The starting design is a nanobody modelled against the flagellar protein FlhE of Yersinia enterocolitica, where it sits mainly on the target's strands. All structures and binding outcomes here are computed predictions, and none has been measured in an experiment.

Target sequence: SGSWVADDIGITQSVRGVAISAKPLQSPVALAQDNARIVSISWRYQLMSAAPDGLQVKLCTPTRCMPLEGGSGLSRGLAGEAAATQLTFIYFIAGKGRVNPPLQVINHQVIVNYR

Starting nanobody: QVQLQESGGGLVQPGSSLRLSCAASGFTFSLYRMHWVRQAPGKGPEWVSIITSYRGRGNYATSVKGRFSISRDNPSKTLYLQMNSLRPEDSAVYYCARDRLLPGGNIPPLISVDYRGQGTQVTVSS

This is the structural model for those sequences.
């Protein structure tokens, strides 16, 4: 078992109706076991201002996504995925038109627990 | 114990550059996101910039984006802020601040910091 942590700056989005993917995150160090599997993920994304109405955020492996409720949490929604996988935050704001102020994601982070 | 010590401030003319430094000790510097925050006399604190721990990438308040650059040197446990094209409205005490390691909900950057230094004064005046 074990864990790894990664973070990055997020994205800026000024329009509704268009999903935007951040740069993928992955373990900064090689895992000792190449068959290790995710048990749970703690996550956090930090916004410059209040979340716009209709904000939907997902965390995705190459194969599936889990929705994120609020700006931080712990979820087993990606349990069983390879622990060495890339994880991508995806941001979407429902509706049409512009968002004022723009959605600005200052940073986001994952802590991946695996076995 | 956590210690953060800023340096590099001074009195300069508009259009000048300054580089601020922050020496960190008492914690594993490389694991923490770090911030610069500033406070002008008679005003509330203003978040300036963050640098991530993993890839060392910076994000900025709109008022400084394109002019300021945050960086870090993990071996020397030092955080930097390169400030270019300085304006009188940039005059403030600048603080180096550490972000909390654990998640804690959607927390604005001014509240997510747990320690800050004593600050270094930057004054931009003609």
């Amino acid at each position: 078992s074990g864990s790894w942590v990664a973070d990055d700056i997020g994205i800026t989005q000024s329009v509704r109706g268009v999903a935007i993917s951040a740069k993928p995150l992955q373990s900064p160090v090689a895992l000792a076991q190449d068959n290790a599997r995710i048990v749970s993920i703690s996550w956090r994304y930090q916004l410059m201002s209040a979340a716009p109405d209709g904000l939907q955020v997902k965390l995705c492996t190459p194969t599936r996504c889990m929705p994120l409720e609020g700006g931080s949490g712990l979820s087993r929604g990606l349990a069983g995925e390879a622990a060495a996988t890339q994880l991508t935050f995806i941001y979407f704001i429902a509706g049409k038109g512009r968002v004022n102020p723009p959605l600005q994601v200052i940073n986001h982070q994952v802590i991946v627990n695996y076995r | 114990q956590v210690q953060l010590q800023e340096s590099g401030g001074g009195l300069v003319q508009p259009g000048s550059s300054l580089r601020l430094s922050c020496a960190a000790s008492g914690f594993t510097f490389s694991l923490y996101r770090m911030h610069w925050v500033r406070q002008a006399p008679g005003k509330g604190p203003e978040w300036v910039s963050i640098i991530t721990s993993y890839r060392g990438r910076g994000n900025y308040a709109t008022s400084v984006k394109g002019r300021f650059s945050i960086s870090r040197d993990n071996p020397s446990k030092t955080l930097y802020l390169q400030m270019n094209s300085l304006r009188p409205e940039d005059s403030a005490v600048y603080y180096c601040a550490r972000d909390r390691l654990l998640p804690g909900g959607n927390i604005p950057p001014l509240i997510s910091v747990d320690y800050r230094g004593q600050g270094t004064q930057v004054t931009v005046s003609s």

Residues are numbered sequentially along each chain, without an antibody scheme. The binder's CDR2 loop covers target Asp7, Asp8 and Ile9, while its framework residue Trp47 rests against target Met48 and Ile106. In CDR3, Asp99 forms a salt bridge with target Arg44, and in CDR1, Arg33 forms one with target Asp7. Each candidate is made from, and compared with, the best design so far, called the parent sequence.

## Candidate 1: Y54S

Y54S, in CDR2, leaves predicted affinity about the same. Tyr54 lies against target Ala6, Asp7, Leu25 and Pro28. Serine gives up this packing but adds hydrogen bonding to Asp7, which, along with new CDR3 backbone bonds, may compensate. The change is not kept.

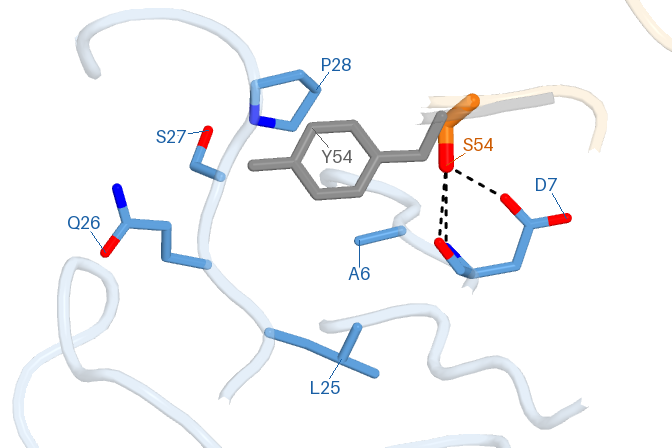
Y54S near target Ala6, Asp7, Leu25 and Pro28, with the old side chain gray, the new one orange and target residues blue. Dashes in these pictures mark polar contacts in a single prediction; the text follows the consensus of the predictions, so the two can differ.

## Candidate 2: N106G

With N106G in CDR3, the modelled interaction is essentially unchanged. Asn106 only grazes the target, so removing its side chain probably costs little. Gly106 makes a backbone hydrogen bond to target Ser72, and binder Leu102 gains packing, while other CDR3 backbone bonds disappear. The parent sequence stands.

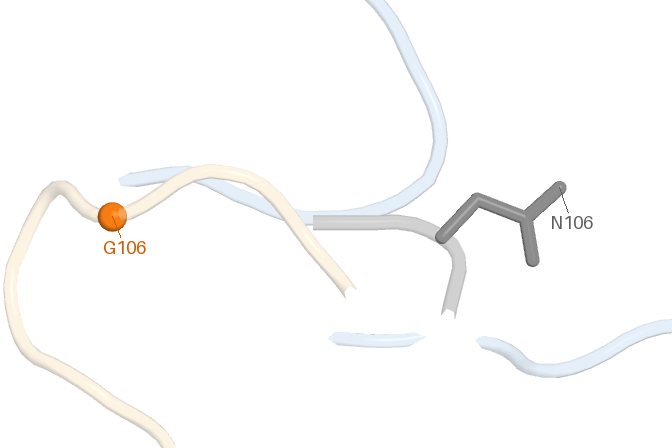
N106G, with the old binder laid onto the new pose and no target residue close enough to draw.

## Candidate 3: T52H

Predicted affinity falls sharply with T52H. In CDR2, Thr52 fits against target Asp7, Asp8 and Ile9, and a histidine ring may be too bulky for that space. The candidate has no reliable modelled pose in which to check this, and it is set aside.

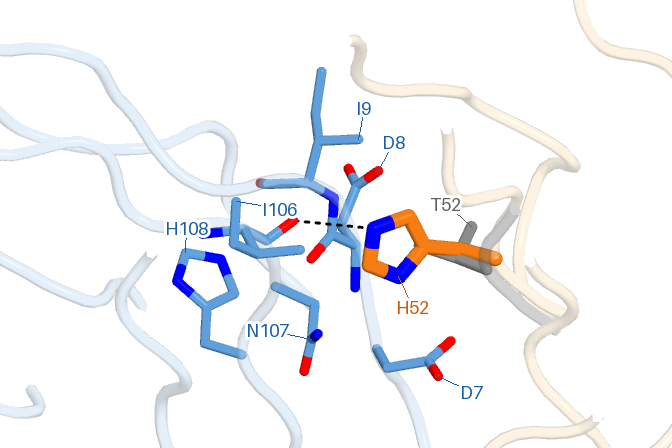
T52H with target Asp7 to Ile9 and Ile106 to His108.

## Candidate 4: R55N

The CDR2 change R55N makes little difference to predicted affinity. Arg55 forms a salt bridge with target Asp8 but also lies near the positive target Lys23. Neutral asparagine hydrogen-bonds to Asp8, so lost attraction and relieved repulsion may roughly cancel. Arg55 stays.

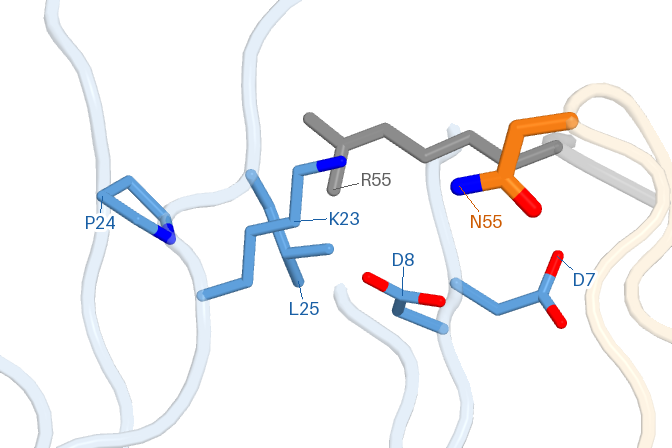
R55N beside target Asp7, Asp8 and Lys23 to Leu25.

## Candidate 5: Y54K

Y54K weakens the modelled interaction. It removes the ring that meets target Leu25 and Pro28, and the new pose is uncertain. Since serine is tolerated here, losing the ring is an insufficient explanation; lysine's long, charged chain may suit this partly nonpolar patch poorly. Tyr54 is retained.

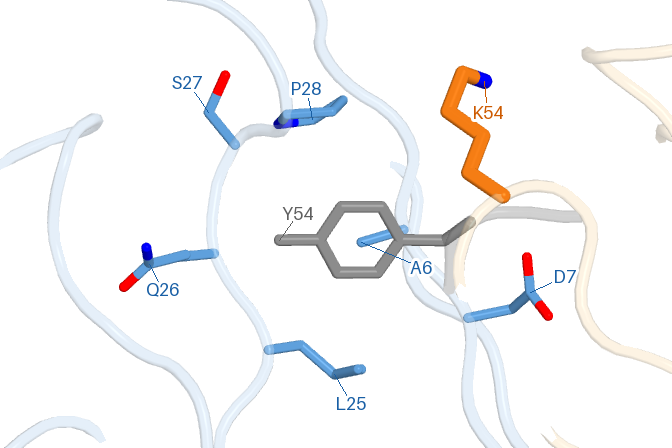
Y54K near target Ala6, Asp7 and Leu25 to Pro28.

## Candidate 6: T52Y, S53R and Y54F

Together, T52Y, S53R and Y54F make the modelled interaction much weaker. The original CDR2 residues all touch target Asp7, with Ser53 hydrogen-bonding to it. Larger side chains at 52 and 53 could crowd the strand, but the binder cannot be placed with confidence and no single change can be blamed. All are dropped.

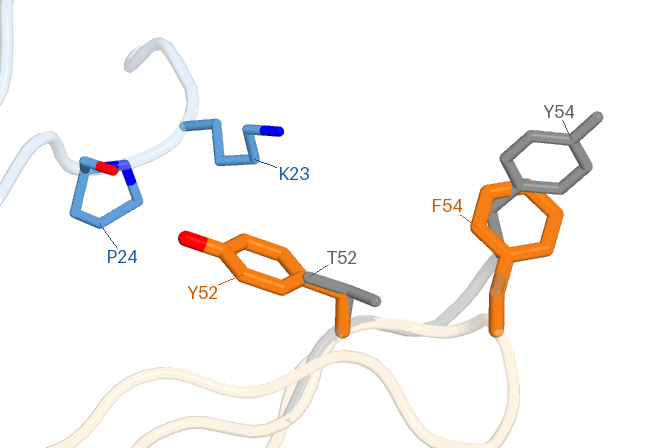
Y54F and T52Y with target Lys23 and Pro24, the old binder laid onto the new pose.

## Candidate 7: P109N

Predicted affinity rises with P109N in CDR3. Pro109 rests on target Ile106, whereas asparagine only brushes target Leu47, and the loop loses backbone hydrogen bonds to target Ser72 and Gln46. Removing proline frees the backbone, but the contacts do not explain the gain. This candidate becomes the parent sequence.

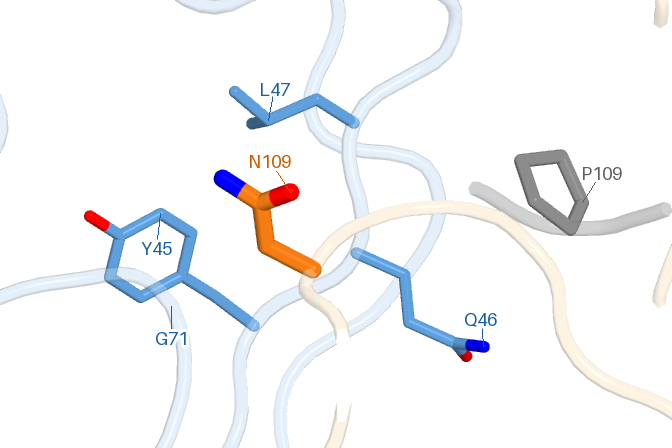
P109N with target Tyr45 to Leu47 and Gly71, the old binder laid onto the new pose.

## Candidate 8: D99W

D99W brings a large fall in predicted affinity. Asp99 in CDR3 pairs with target Arg44, and bulky, neutral tryptophan cannot supply that salt bridge. No dependable pose emerges, and either lost charge or added size could be responsible. Asp99 stays.

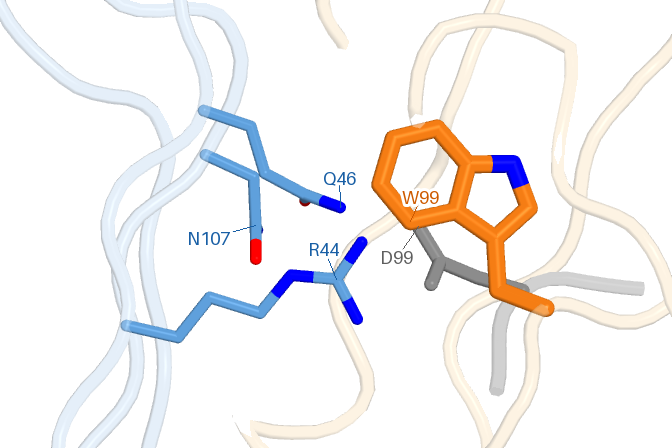
D99W beside target Arg44, Gln46 and Asn107.

## Candidate 9: R57K

The modelled interaction gets far weaker with R57K in CDR2. Arg57 lies against target Asp8 and Ile9, forming a salt bridge with the aspartate. Lysine preserves the charge yet leaves the pose unresolved, suggesting that arginine's reach or its flat, hydrogen-bonding guanidinium group matters. The change is rejected.

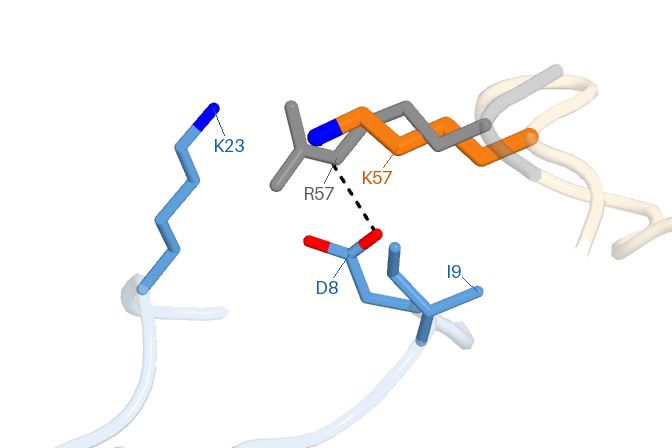
R57K near target Asp8, Ile9 and Lys23.

## Candidate 10: R100V

Predicted affinity holds roughly level after R100V in CDR3. Arg100 bonds to target Arg44 through its backbone, so its side chain may matter little. Valine hardly meets Arg44, but binder Pro103 now packs there and binder Leu101 gains a backbone bond to target Gln109. The parent sequence is unchanged.

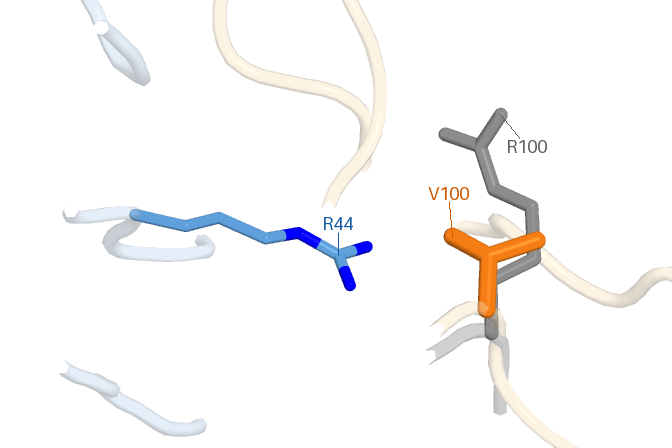
R100V beside target Arg44.

## Candidate 11: R33M

R33M, in CDR1, makes the modelled interaction much stronger. In the parent sequence, Arg33 touches target Asp7 and hydrogen-bonds to target Asn107, but its charge lies close to that of target Arg44. Methionine packs against both Asp7 and Asn107, probably filling the same space without the repulsion. The change is carried forward alongside P109N.

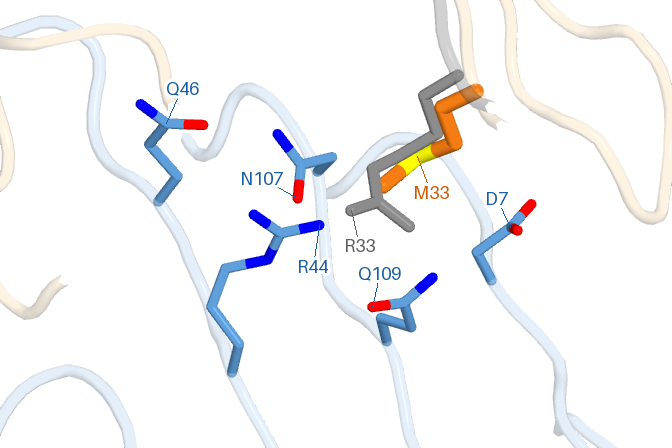
R33M among target Asp7, Arg44, Gln46, Asn107 and Gln109.

## Candidate 12: T52S, N109P and I111S

Combining T52S in CDR2 with N109P and I111S in CDR3 raises predicted affinity greatly. Ser52 keeps contact with target Asp8 but leaves Ile9, and the restored Pro109 again meets target Ile106. Ser111, like the isoleucine before it, only skims target Gln46.

The gain cannot be assigned to any one change. Asparagine outperformed proline at 109 in an earlier background, so proline's return need not be what helps. All three changes enter the parent sequence.

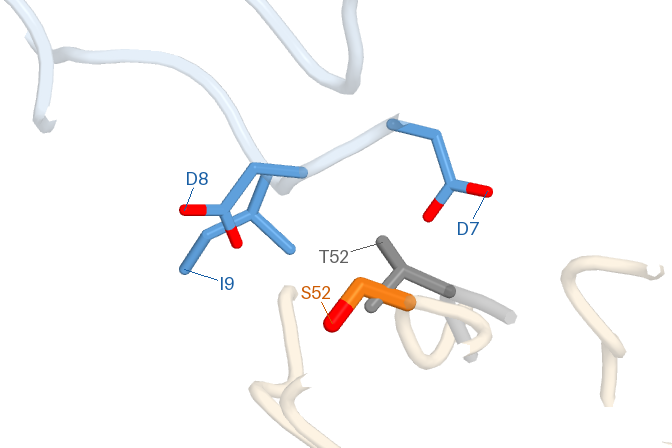
T52S against target Asp7, Asp8 and Ile9.

## Candidate 13: G58V

G58V leaves the modelled interaction about as strong as before. At this CDR2 position, both glycine and valine make only marginal contact with target Ile9. Packing on target Ile106 passes from binder Trp47 to Ile50, one of several shifts that appear to balance. Gly58 is retained.

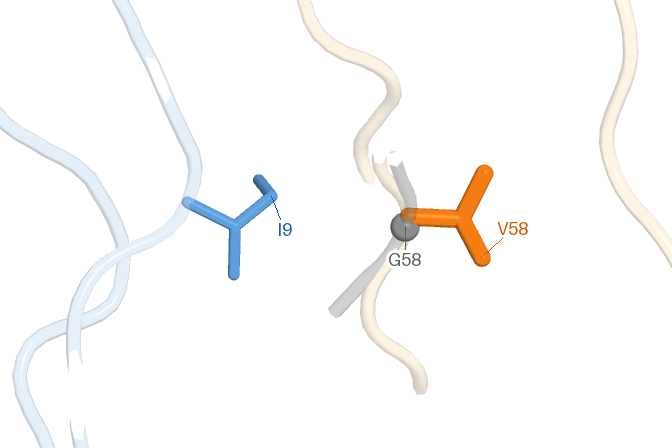
G58V beside target Ile9.

## Candidate 14: S53R, Y54M and D99Q

With S53R, Y54M and D99Q, predicted affinity drops steeply. In the parent sequence, Ser53 hydrogen-bonds to target Asp7, Tyr54 touches target Pro28, and Asp99 pairs with target Arg44. Disturbing CDR2 and CDR3 together may remove too much support, though without a trustworthy pose or separate variants the effects cannot be untangled. None is kept.

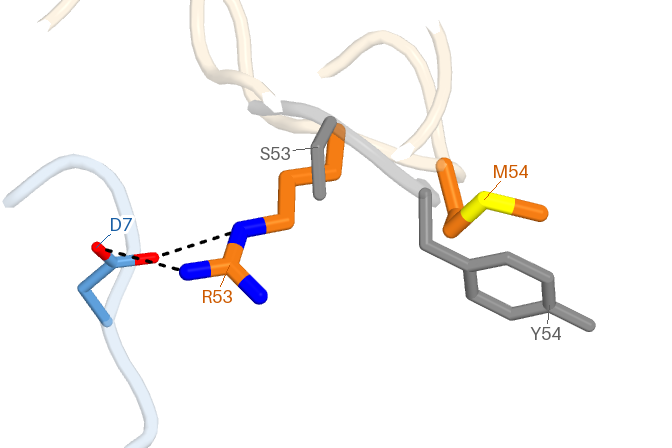
Y54M and S53R with target Asp7, the old binder laid onto the new pose.

## Candidate 15: G58T

G58T weakens the modelled interaction greatly. Threonine, like glycine, scarcely reaches target Ile9, but neighboring binder Asn59 loses its hydrogen bonds to the backbone of target Val105 and Ile106, and binder Pro109 comes off Ile106. Similarly shaped valine is tolerated, so the hydroxyl group is a likelier cause than bulk. The parent sequence stands.

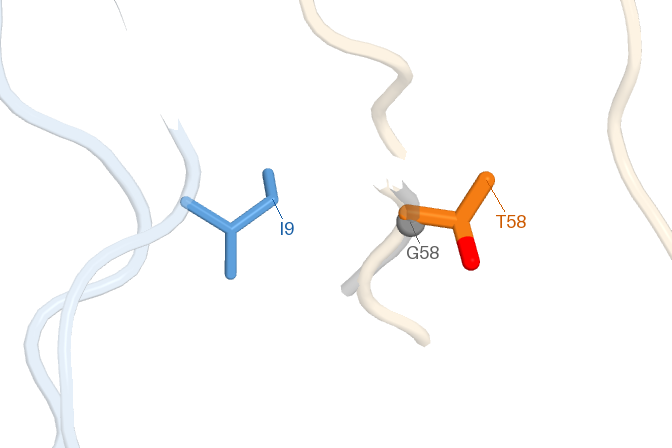
G58T beside target Ile9.

## Candidate 16: G104S

The CDR3 change G104S raises predicted affinity. Gly104 lightly touches target Arg44 and Gln46, while serine makes no persistent target contact, and binder Asn59 loses its bond to target Val105. These contacts do not account for the improvement, although serine might restrict the loop's flexibility. The change is kept.

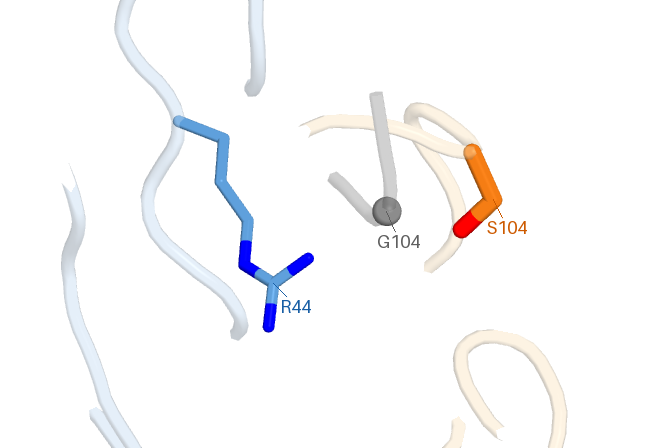
G104S near target Arg44.

## The final design and what FlhE favors

Candidate 16 is the best design overall, with a confidently modelled interface and far higher predicted affinity than the start. It differs from the start by R33M, T52S, G104S and I111S.

Final nanobody: QVQLQESGGGLVQPGSSLRLSCAASGFTFSLYMMHWVRQAPGKGPEWVSIISSYRGRGNYATSVKGRFSISRDNPSKTLYLQMNSLRPEDSAVYYCARDRLLPSGNIPPLSSVDYRGQGTQVTVSS

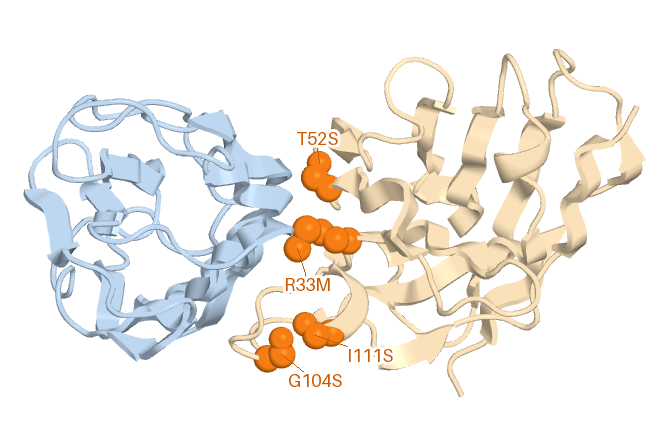
The final complex, with the target pale blue, the binder pale orange and side chains that differ from the start shown as orange spheres.

Along target Asp7 to Ile9, the predictions favor small polar residues at binder positions 52 and 53, with arginine at 57 pairing with Asp8. Nearby, binder Trp47 and Pro109 provide nonpolar packing on target Ile106, and binder Asn59 bonds to its backbone. Around target Arg44, they favor a negative partner at binder position 99 and uncharged methionine at 33. Binder Leu102 adds packing across target Ser42 to Arg44, Gln109 and Ile111, and binder Ile107 against target Leu47, although neither position is varied here.

Binder positions 55, 100 and 106 tolerate the substitutions tried. The predictions argue against bulk at 52, lysine at 54 or 57, threonine at 58, tryptophan at 99, and a positive charge at 33, next to the target's own Arg44.